Q: What surface does this nanobody cover on its target, a DNA binding protein from Caudoviricetes?

A: It covers a largely helical face, where hydrophobic side chains lie among charged ones, and reaches the acidic C-terminal tail. All structures and binding outcomes here are computed; nothing is measured.

Q: Here are the sequences, each numbered consecutively rather than by an antibody scheme.

Target: MTMQHSTAEKRKRAERLVENLPDMLTASEVMEFFRVSRTTVGEWLKNGSLPGSMKIGRDWRIPKTDIIDLAIKMYGNTEETGEED

Starting nanobody: QVQLQESGGGLVQAGGSLRVSCAASGRTASRALMAWFRQAPGKEREFLAAMNSDGFTLYGDSVRGRFTISRDYAKNSVDLQLDGLRPEDTAVYYCAAMLLIRRRGRLEEKYYWGQGTQVTVSS

Predicted complex (target, then binder):
């Protein structure tokens, strides 16, 4: 409907949510940010939800840009409440 | 504000199916990120699936291929179809809705949770 945010605004919103995260995240940091299990992050790595990620040895390095892009998909059209607390 | 009501839980034999539904008050559910979680006794709450207003879906690892998130337009609900149920799927299933709010210039996540619906799978 008419409540969609522009592409630029969606990205700015996602960038604010993640502004304190490092440029490259471990799997554990992704787990904490999204409040999901390690095996769920593993599934996201397998299914292409985090496409810029690299496996180094047994560990993943996940670029913050992948987190931003996923957050845009998840939250980009969520409606803000009209009131601040 | 958002109020969520889960329904559709119950007792089912292993191998069976159930459909759990999440109805939200007002039009907010049509624009919120809707998610399903579950929590079994003594375990942490587990992410199952999410769907946003555009139809984007995301699944957790334990339920891929067995559970399907969808909208039910007749009921105005976001549903989770539970197929191939096993005793290990026994849990309270929770609906969650998430919106972003602005507080004092900061953008923050705000979660709304339902009371949950019990799913019990017998062998």
């Amino acid at each position: 409907m008419t409540m969609q945010h522009s592409t630029a605004e969606k990205r700015k919103r996602a960038e604010r949510l993640v502004e304190n995260l490092p440029d490259m995240l471990t799997a554990s940091e992704v787990m904490e940010f999204f409040r999901v299990s390690r095996t769920t992050v593993g599934e996201w790595l397998k299914n292409g939800s985090l496409p810029g990620s690299m496996k180094i040895g047994r560990d993943w390095r996940i670029p913050k840009t992948d987190i931003i892009d996923l957050a845009i998909k998840m939250y980009g059209n969520t409606e803000e409440t009209g009131e601040e607390d | 504000q958002v109020q969520l009501q889960e329904s559709g839980g119950g007792l089912v034999q292993a191998g069976g199916s159930l459909r759990v539904s999440c109805a939200a008050s007002g039009r907010t559910a049509s624009r919120a990120l809707m998610a399903w979680f579950r929590q079994a006794p003594g375990k942490e709450r587990e992410f199952l699936a999410a769907m946003n207003s555009d139809g984007f879906t995301l699944y957790g690892d334990s339920v891929r291929g067995r559970f399907t998130i969808s909208r039910d337009y007749a009921k105005n609900s976001v549903d989770l179809q539970l197929d191939g149920l096993r005793p290990e799927d026994t849990a309270v299933y929770y609906c969650a809705a998430m919106l972003l709010i602005r507080r004092r210039g900061r953008l923050e996540e705000k979660y709304y949770w339902g009371q949950g619906t019990q799913v019990t799978v017998s062998s």

Round 1 makes F56→Y + L58→W + R102→N in the binder. What do those residues touch?

A: In CDR2, F56 rests on target K73 and L58 on W44 and M74. In CDR3, R102 forms a salt bridge with target E80 but lies near the like-charged R16. The combination is predicted to diminish binding, and no reliable pose emerges. Crowding in CDR2 or the missing salt bridge could be responsible.

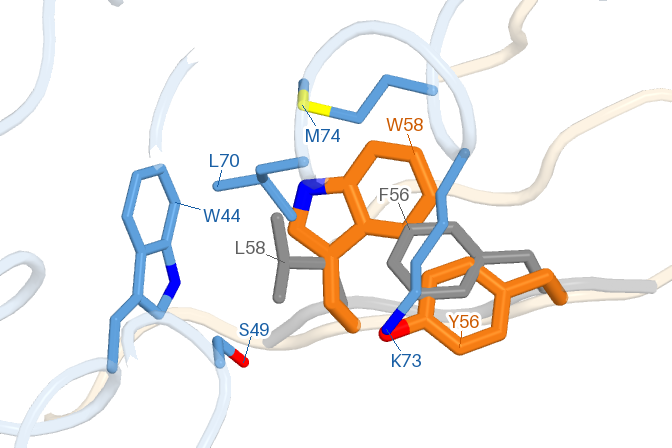
L58→W and F56→Y overlaid on the parent's pose near target W44, K73 and M74, with old side chains gray, new ones orange and target residues blue. Dashes in these pictures mark polar contacts in a single prediction; only those that persist from model to model count as bonds in the text.

Q: What about L33→Y + L58→K + L99→I in round 2?

A: L33 in CDR1 contacts target M74 and Y75, L58 meets W44 and M74, and L99 in CDR3 meets E79 and T81. Together the substitutions are predicted to diminish binding. The placement is uncertain; a charged lysine may suit that hydrophobic surface poorly, though its effect is not isolated.

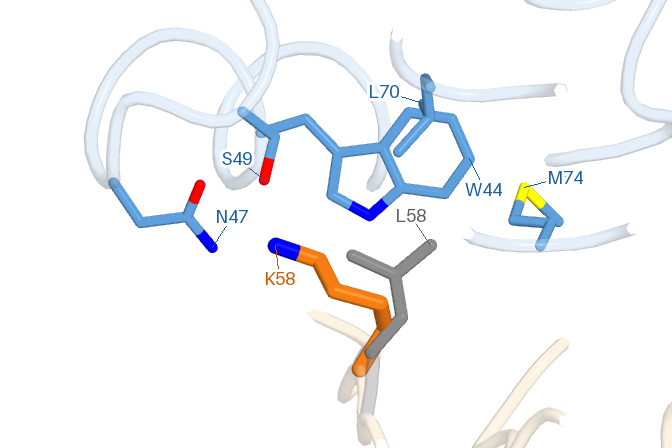
L58→K overlaid on the parent's pose near target W44, L70 and M74.

Q: Round 3 tries L33→A + E109→P + K110→S.

A: L33 covers target M74 and Y75. In CDR3, E109 hydrogen-bonds to Y75 and K110 has no steady partner. This set is predicted to diminish binding, without a dependable pose. Alanine offers less hydrophobic surface, while proline cannot make that hydrogen bond and may bend the loop.

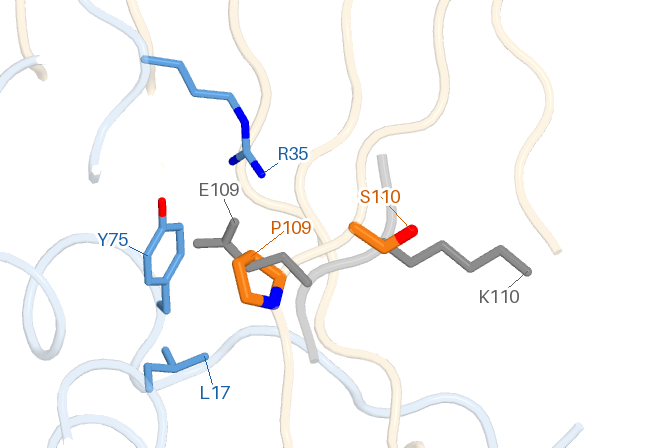
E109→P and K110→S overlaid on the parent's pose near target L17, R35 and Y75.

Q: And A50→L in round 4?

A: A50, in CDR2, makes no lasting target contact. Leucine is predicted to boost binding. It reaches target M74, and binder F56 gains contact with L70, so the longer side chain probably fills a hydrophobic gap. This variant becomes the parent sequence, the best so far and the basis for comparison.

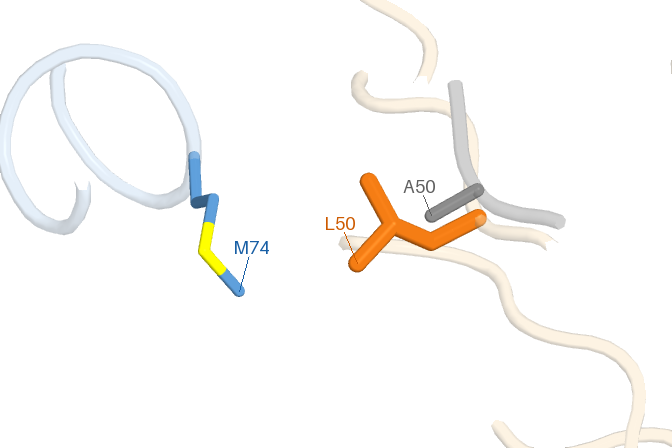
A50→L beside target M74.

Q: Round 5 combines R31→G + L33→E + L100→A.

A: R31 in CDR1 touches target E79 and hydrogen-bonds to the M3 backbone, and L33 lies on M74 and Y75. L100 in CDR3 contacts L17, Y75 and E80, and pairs backbones with T81. The trio is predicted to diminish binding greatly, leaving no credible pose. Replacing both leucines plausibly strips hydrophobic cover from Y75.

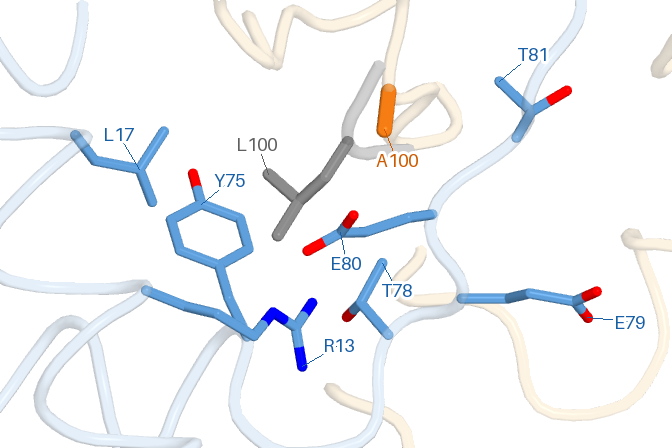
L100→A overlaid on the parent's pose near target L17, Y75, E80 and T81.

Q: How does L50→I + L100→G + L107→N fare in round 6?

A: L50 touches target M74, L100 spans L17, Y75 and E80, and L107 in CDR3 leans on R13, R16 and E80. The change is predicted to diminish binding sharply, and the complex cannot be modelled with confidence. Glycine and asparagine give up hydrophobic bulk, a likely cost, but no single substitution can be blamed.

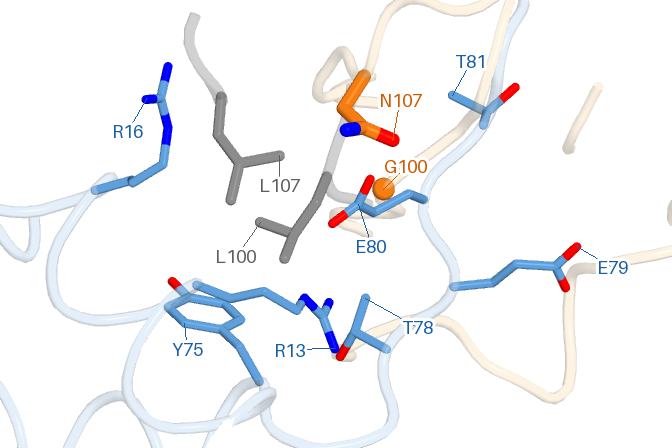
L100→G and L107→N overlaid on the parent's pose near target R13, R16, Y75 and E80.

Q: Round 7 is R103→G.

A: R103, in CDR3, forms a salt bridge with D85 at the end of the target's tail. Glycine is predicted to diminish binding severely, with no trustworthy pose. Losing a positive charge beside the acidic tail may matter, as may a more flexible loop.

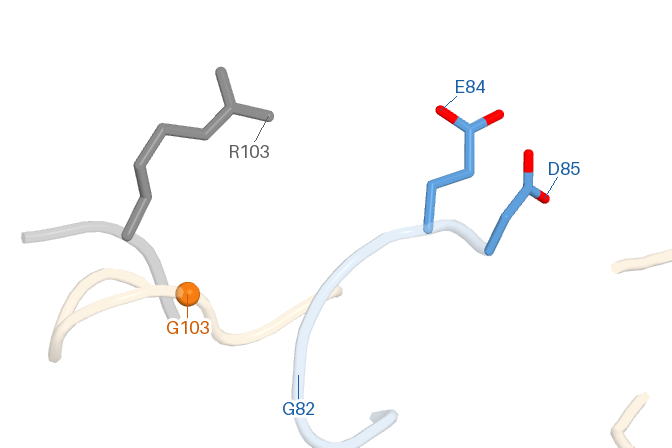
R103→G near target G82, E84 and D85.

Q: What does R106→Y do in round 8?

A: R106, also in CDR3, has no stable target contact. Tyrosine is predicted to diminish binding by a large margin, and the pose becomes uncertain. The contacts do not explain this.

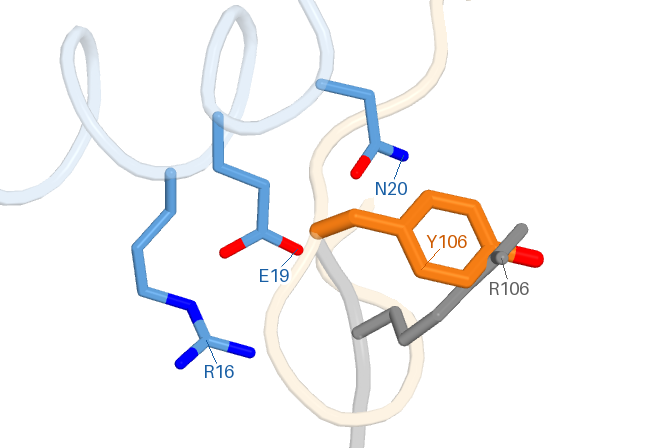
R106→Y overlaid on the parent's pose near target R16, E19 and N20.

Q: Round 9 brings D54→K.

A: D54 in CDR2 hydrogen-bonds to target N77. The charge reversal is predicted to diminish binding greatly. No convincing pose results; perhaps lysine, longer and a donor rather than an acceptor, cannot replace that bond.

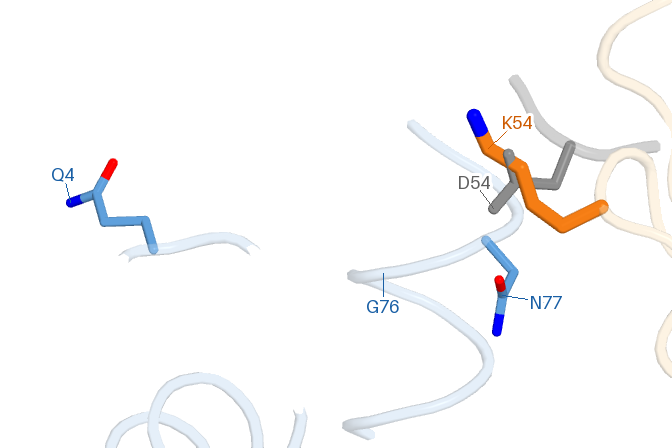
D54→K near target Q4, G76 and N77.

Q: And R31→S in round 10?

A: R31 reaches the target's M3 backbone and lies against E79. Serine is predicted to boost binding. It touches M3, T78 and E79, hydrogen-bonding through its backbone to T78 and also to the E79 backbone. Elsewhere, binder L99 meets T78 and R106 forms a salt bridge with E19. A small polar residue seems to let the tail settle against CDR1. S31 joins the parent sequence.

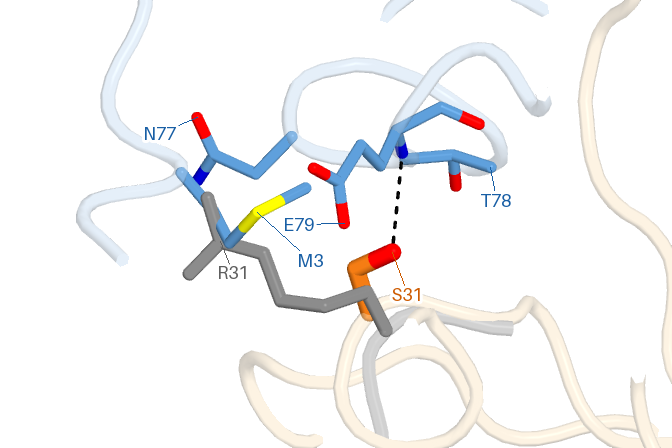
R31→S near target M3, T78 and E79.

Q: Round 11 changes CDR3 with L100→I + R103→K + E109→Q.

A: L100 contacts target L17, Y75 and E80 and pairs backbones with E79 and T81. R103 now only grazes E84, and E109 touches and hydrogen-bonds to Y75. The set is predicted to boost binding.

I100 contacts R13, L17 and Y75, retaining the T81 bond, and K103 rests on D85. Q109 keeps the Y75 bond, reaches L17 and F33, and hydrogen-bonds to the F33 backbone. Binder R102 and Y111 gain bonds to the target backbone, while D61 loses one to T40 and L99 leaves T78. A neutral amide may suit this hydrophobic spot better than a carboxylate, but the credit cannot be divided. All three substitutions enter the parent sequence.

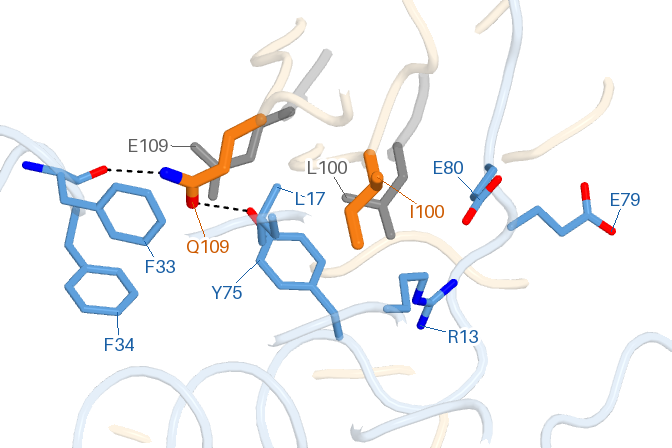
L100→I and E109→Q near target R13, L17, F33 and Y75.

Q: What about Y59→R + I100→A + I101→L in round 12?

A: The backbone of Y59 in CDR2 hydrogen-bonds to target W44. I100 covers R13, L17 and Y75, and its neighbour I101 touches T81. The combination is predicted to diminish binding. R59 keeps the W44 bond and L101 extends to G82 and E83, but A100 retains only its backbone bond to T81, and binder S31 loses its bonds to T78 and E79. Lost packing at position 100 is a plausible cause.

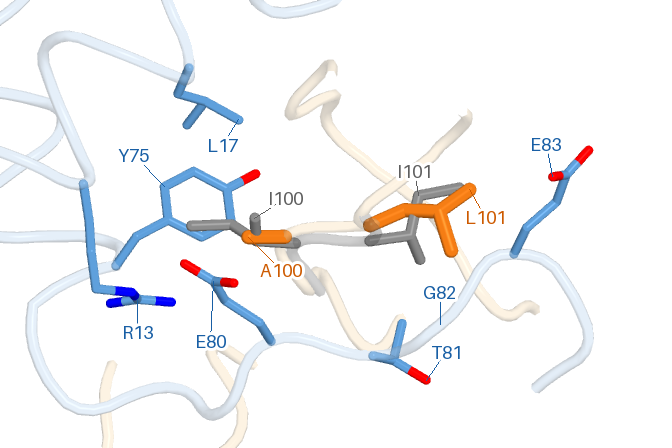
I100→A and I101→L near target L17, Y75, T81 and E83.

Q: Round 13 makes L58→G + R106→T + Y112→L.

A: L58 sits against target W44 and L70. In CDR3, R106 now just brushes E19 and N20, and Y112 brushes E83. These substitutions are predicted to diminish binding heavily, with no well-defined pose. Glycine would uncover W44, though position 106 was sensitive by itself in round 8.

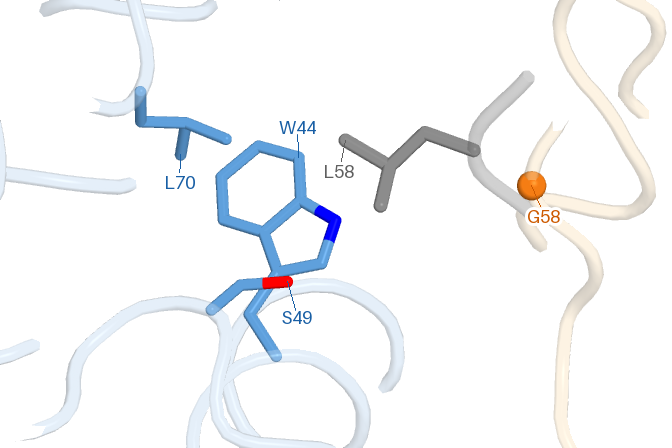
L58→G near target W44, S49 and L70.

Q: How does G105→K fare in round 14?

A: G105, in CDR3, skims target R16. Lysine is predicted to leave binding about the same. It only skims R16 and E19, suggesting an exposed position, and binder R102 no longer lies close to R16. The parent sequence keeps glycine.

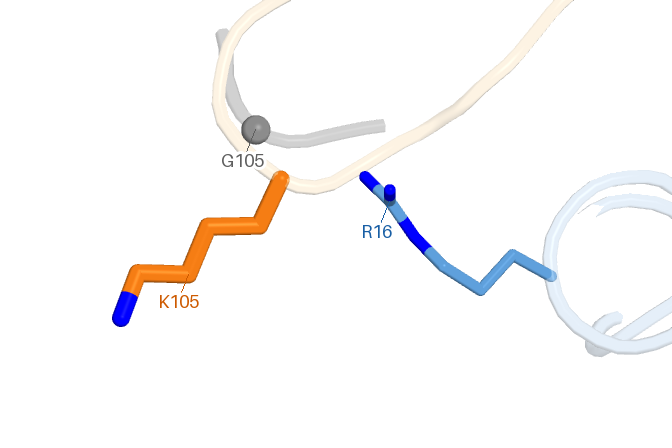
G105→K beside target R16.

Q: Round 15 takes F56→Y alone.

A: F56 lies across target K73 and M74. The added hydroxyl is predicted to diminish binding greatly. Tyrosine keeps both contacts, but binder F47 loses W44, L58 loses L70, and S31 loses its E79 backbone bond. The more polar ring may shift how the nanobody sits.

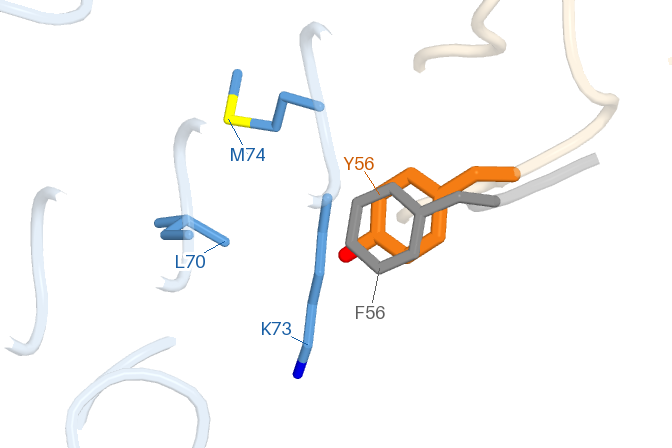
F56→Y near target L70, K73 and M74.

Q: And I100→L in round 16?

A: I100 contacts target R13, L17 and Y75. Restoring leucine is predicted to leave binding essentially unchanged. It trades R13 for E80 while keeping L17, Y75 and the T81 backbone bond. Either shape apparently fits, so round 11's gain probably owes more to K103, Q109 or both. The parent sequence retains isoleucine.

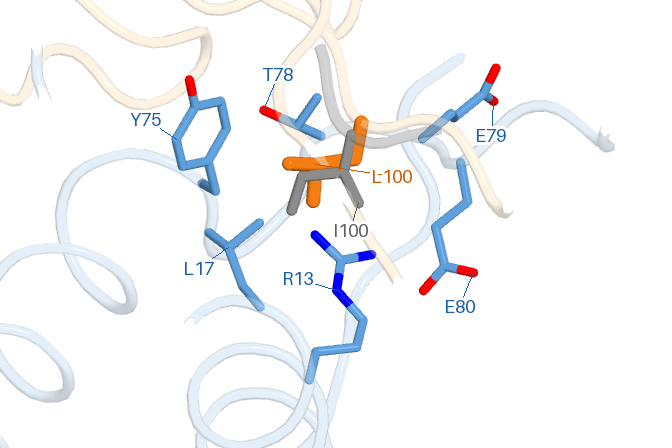
I100→L near target R13, L17, Y75 and E80.

Q: Round 17 is F56→N.

A: This replaces the ring lying on target K73 and M74. Asparagine is predicted to diminish binding sharply. It makes no steady contact, binder L33 loses M74, and the contacts between CDR1 and the tail rearrange. Taken with tyrosine, this suggests the site prefers a wholly nonpolar side chain.

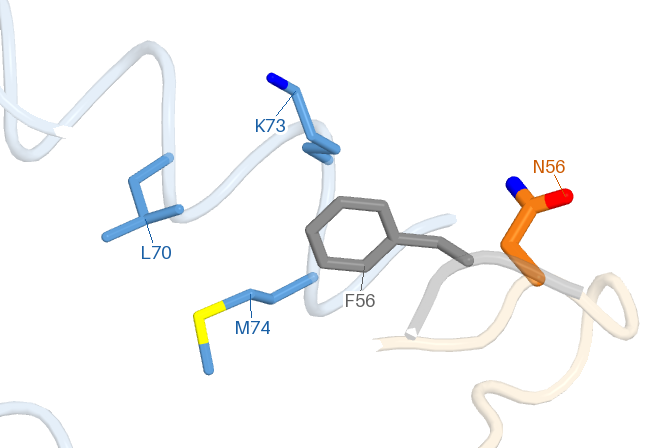
F56→N near target L70, K73 and M74.

Q: Which design is best overall?

A: The round 11 design, carrying R31→S + A50→L + L100→I + R103→K + E109→Q. It is predicted to bind far better than the start, with moderate confidence in its interface.

Final nanobody: QVQLQESGGGLVQAGGSLRVSCAASGRTASSALMAWFRQAPGKEREFLALMNSDGFTLYGDSVRGRFTISRDYAKNSVDLQLDGLRPEDTAVYYCAAMLIIRKRGRLEQKYYWGQGTQVTVSS

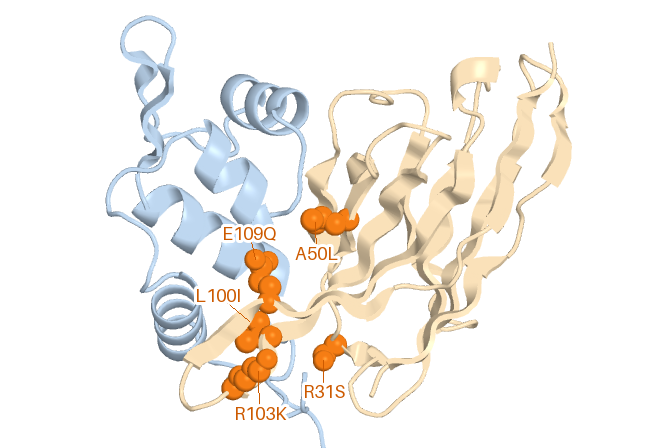
The whole final complex, with the target pale blue, the binder pale orange and side chains that differ from the start as orange spheres.

Q: What does this target want from a binder?

A: The predictions favor hydrophobic cover over target M74, Y75, L17 and W44: leucine at binder position 50, phenylalanine at 56, and leucine or isoleucine at 100. L33, L58 and L107 also look worth keeping, though they were only changed in combinations. In the framework, F47 lies on target V36, T40 and W44, D61 hydrogen-bonds to T39 and T40, and R64 pairs with E43; none of these was varied.

Around that core, the predictions favor a small polar residue at binder position 31, aspartate at 54, a positive side chain at 103 for the acidic tail and, tentatively, glutamine at 109. They argue against polar groups at 56, lysine at 54, glycine at 103, tyrosine at 106, and shrinking the hydrophobic side chains that cover the target's helices.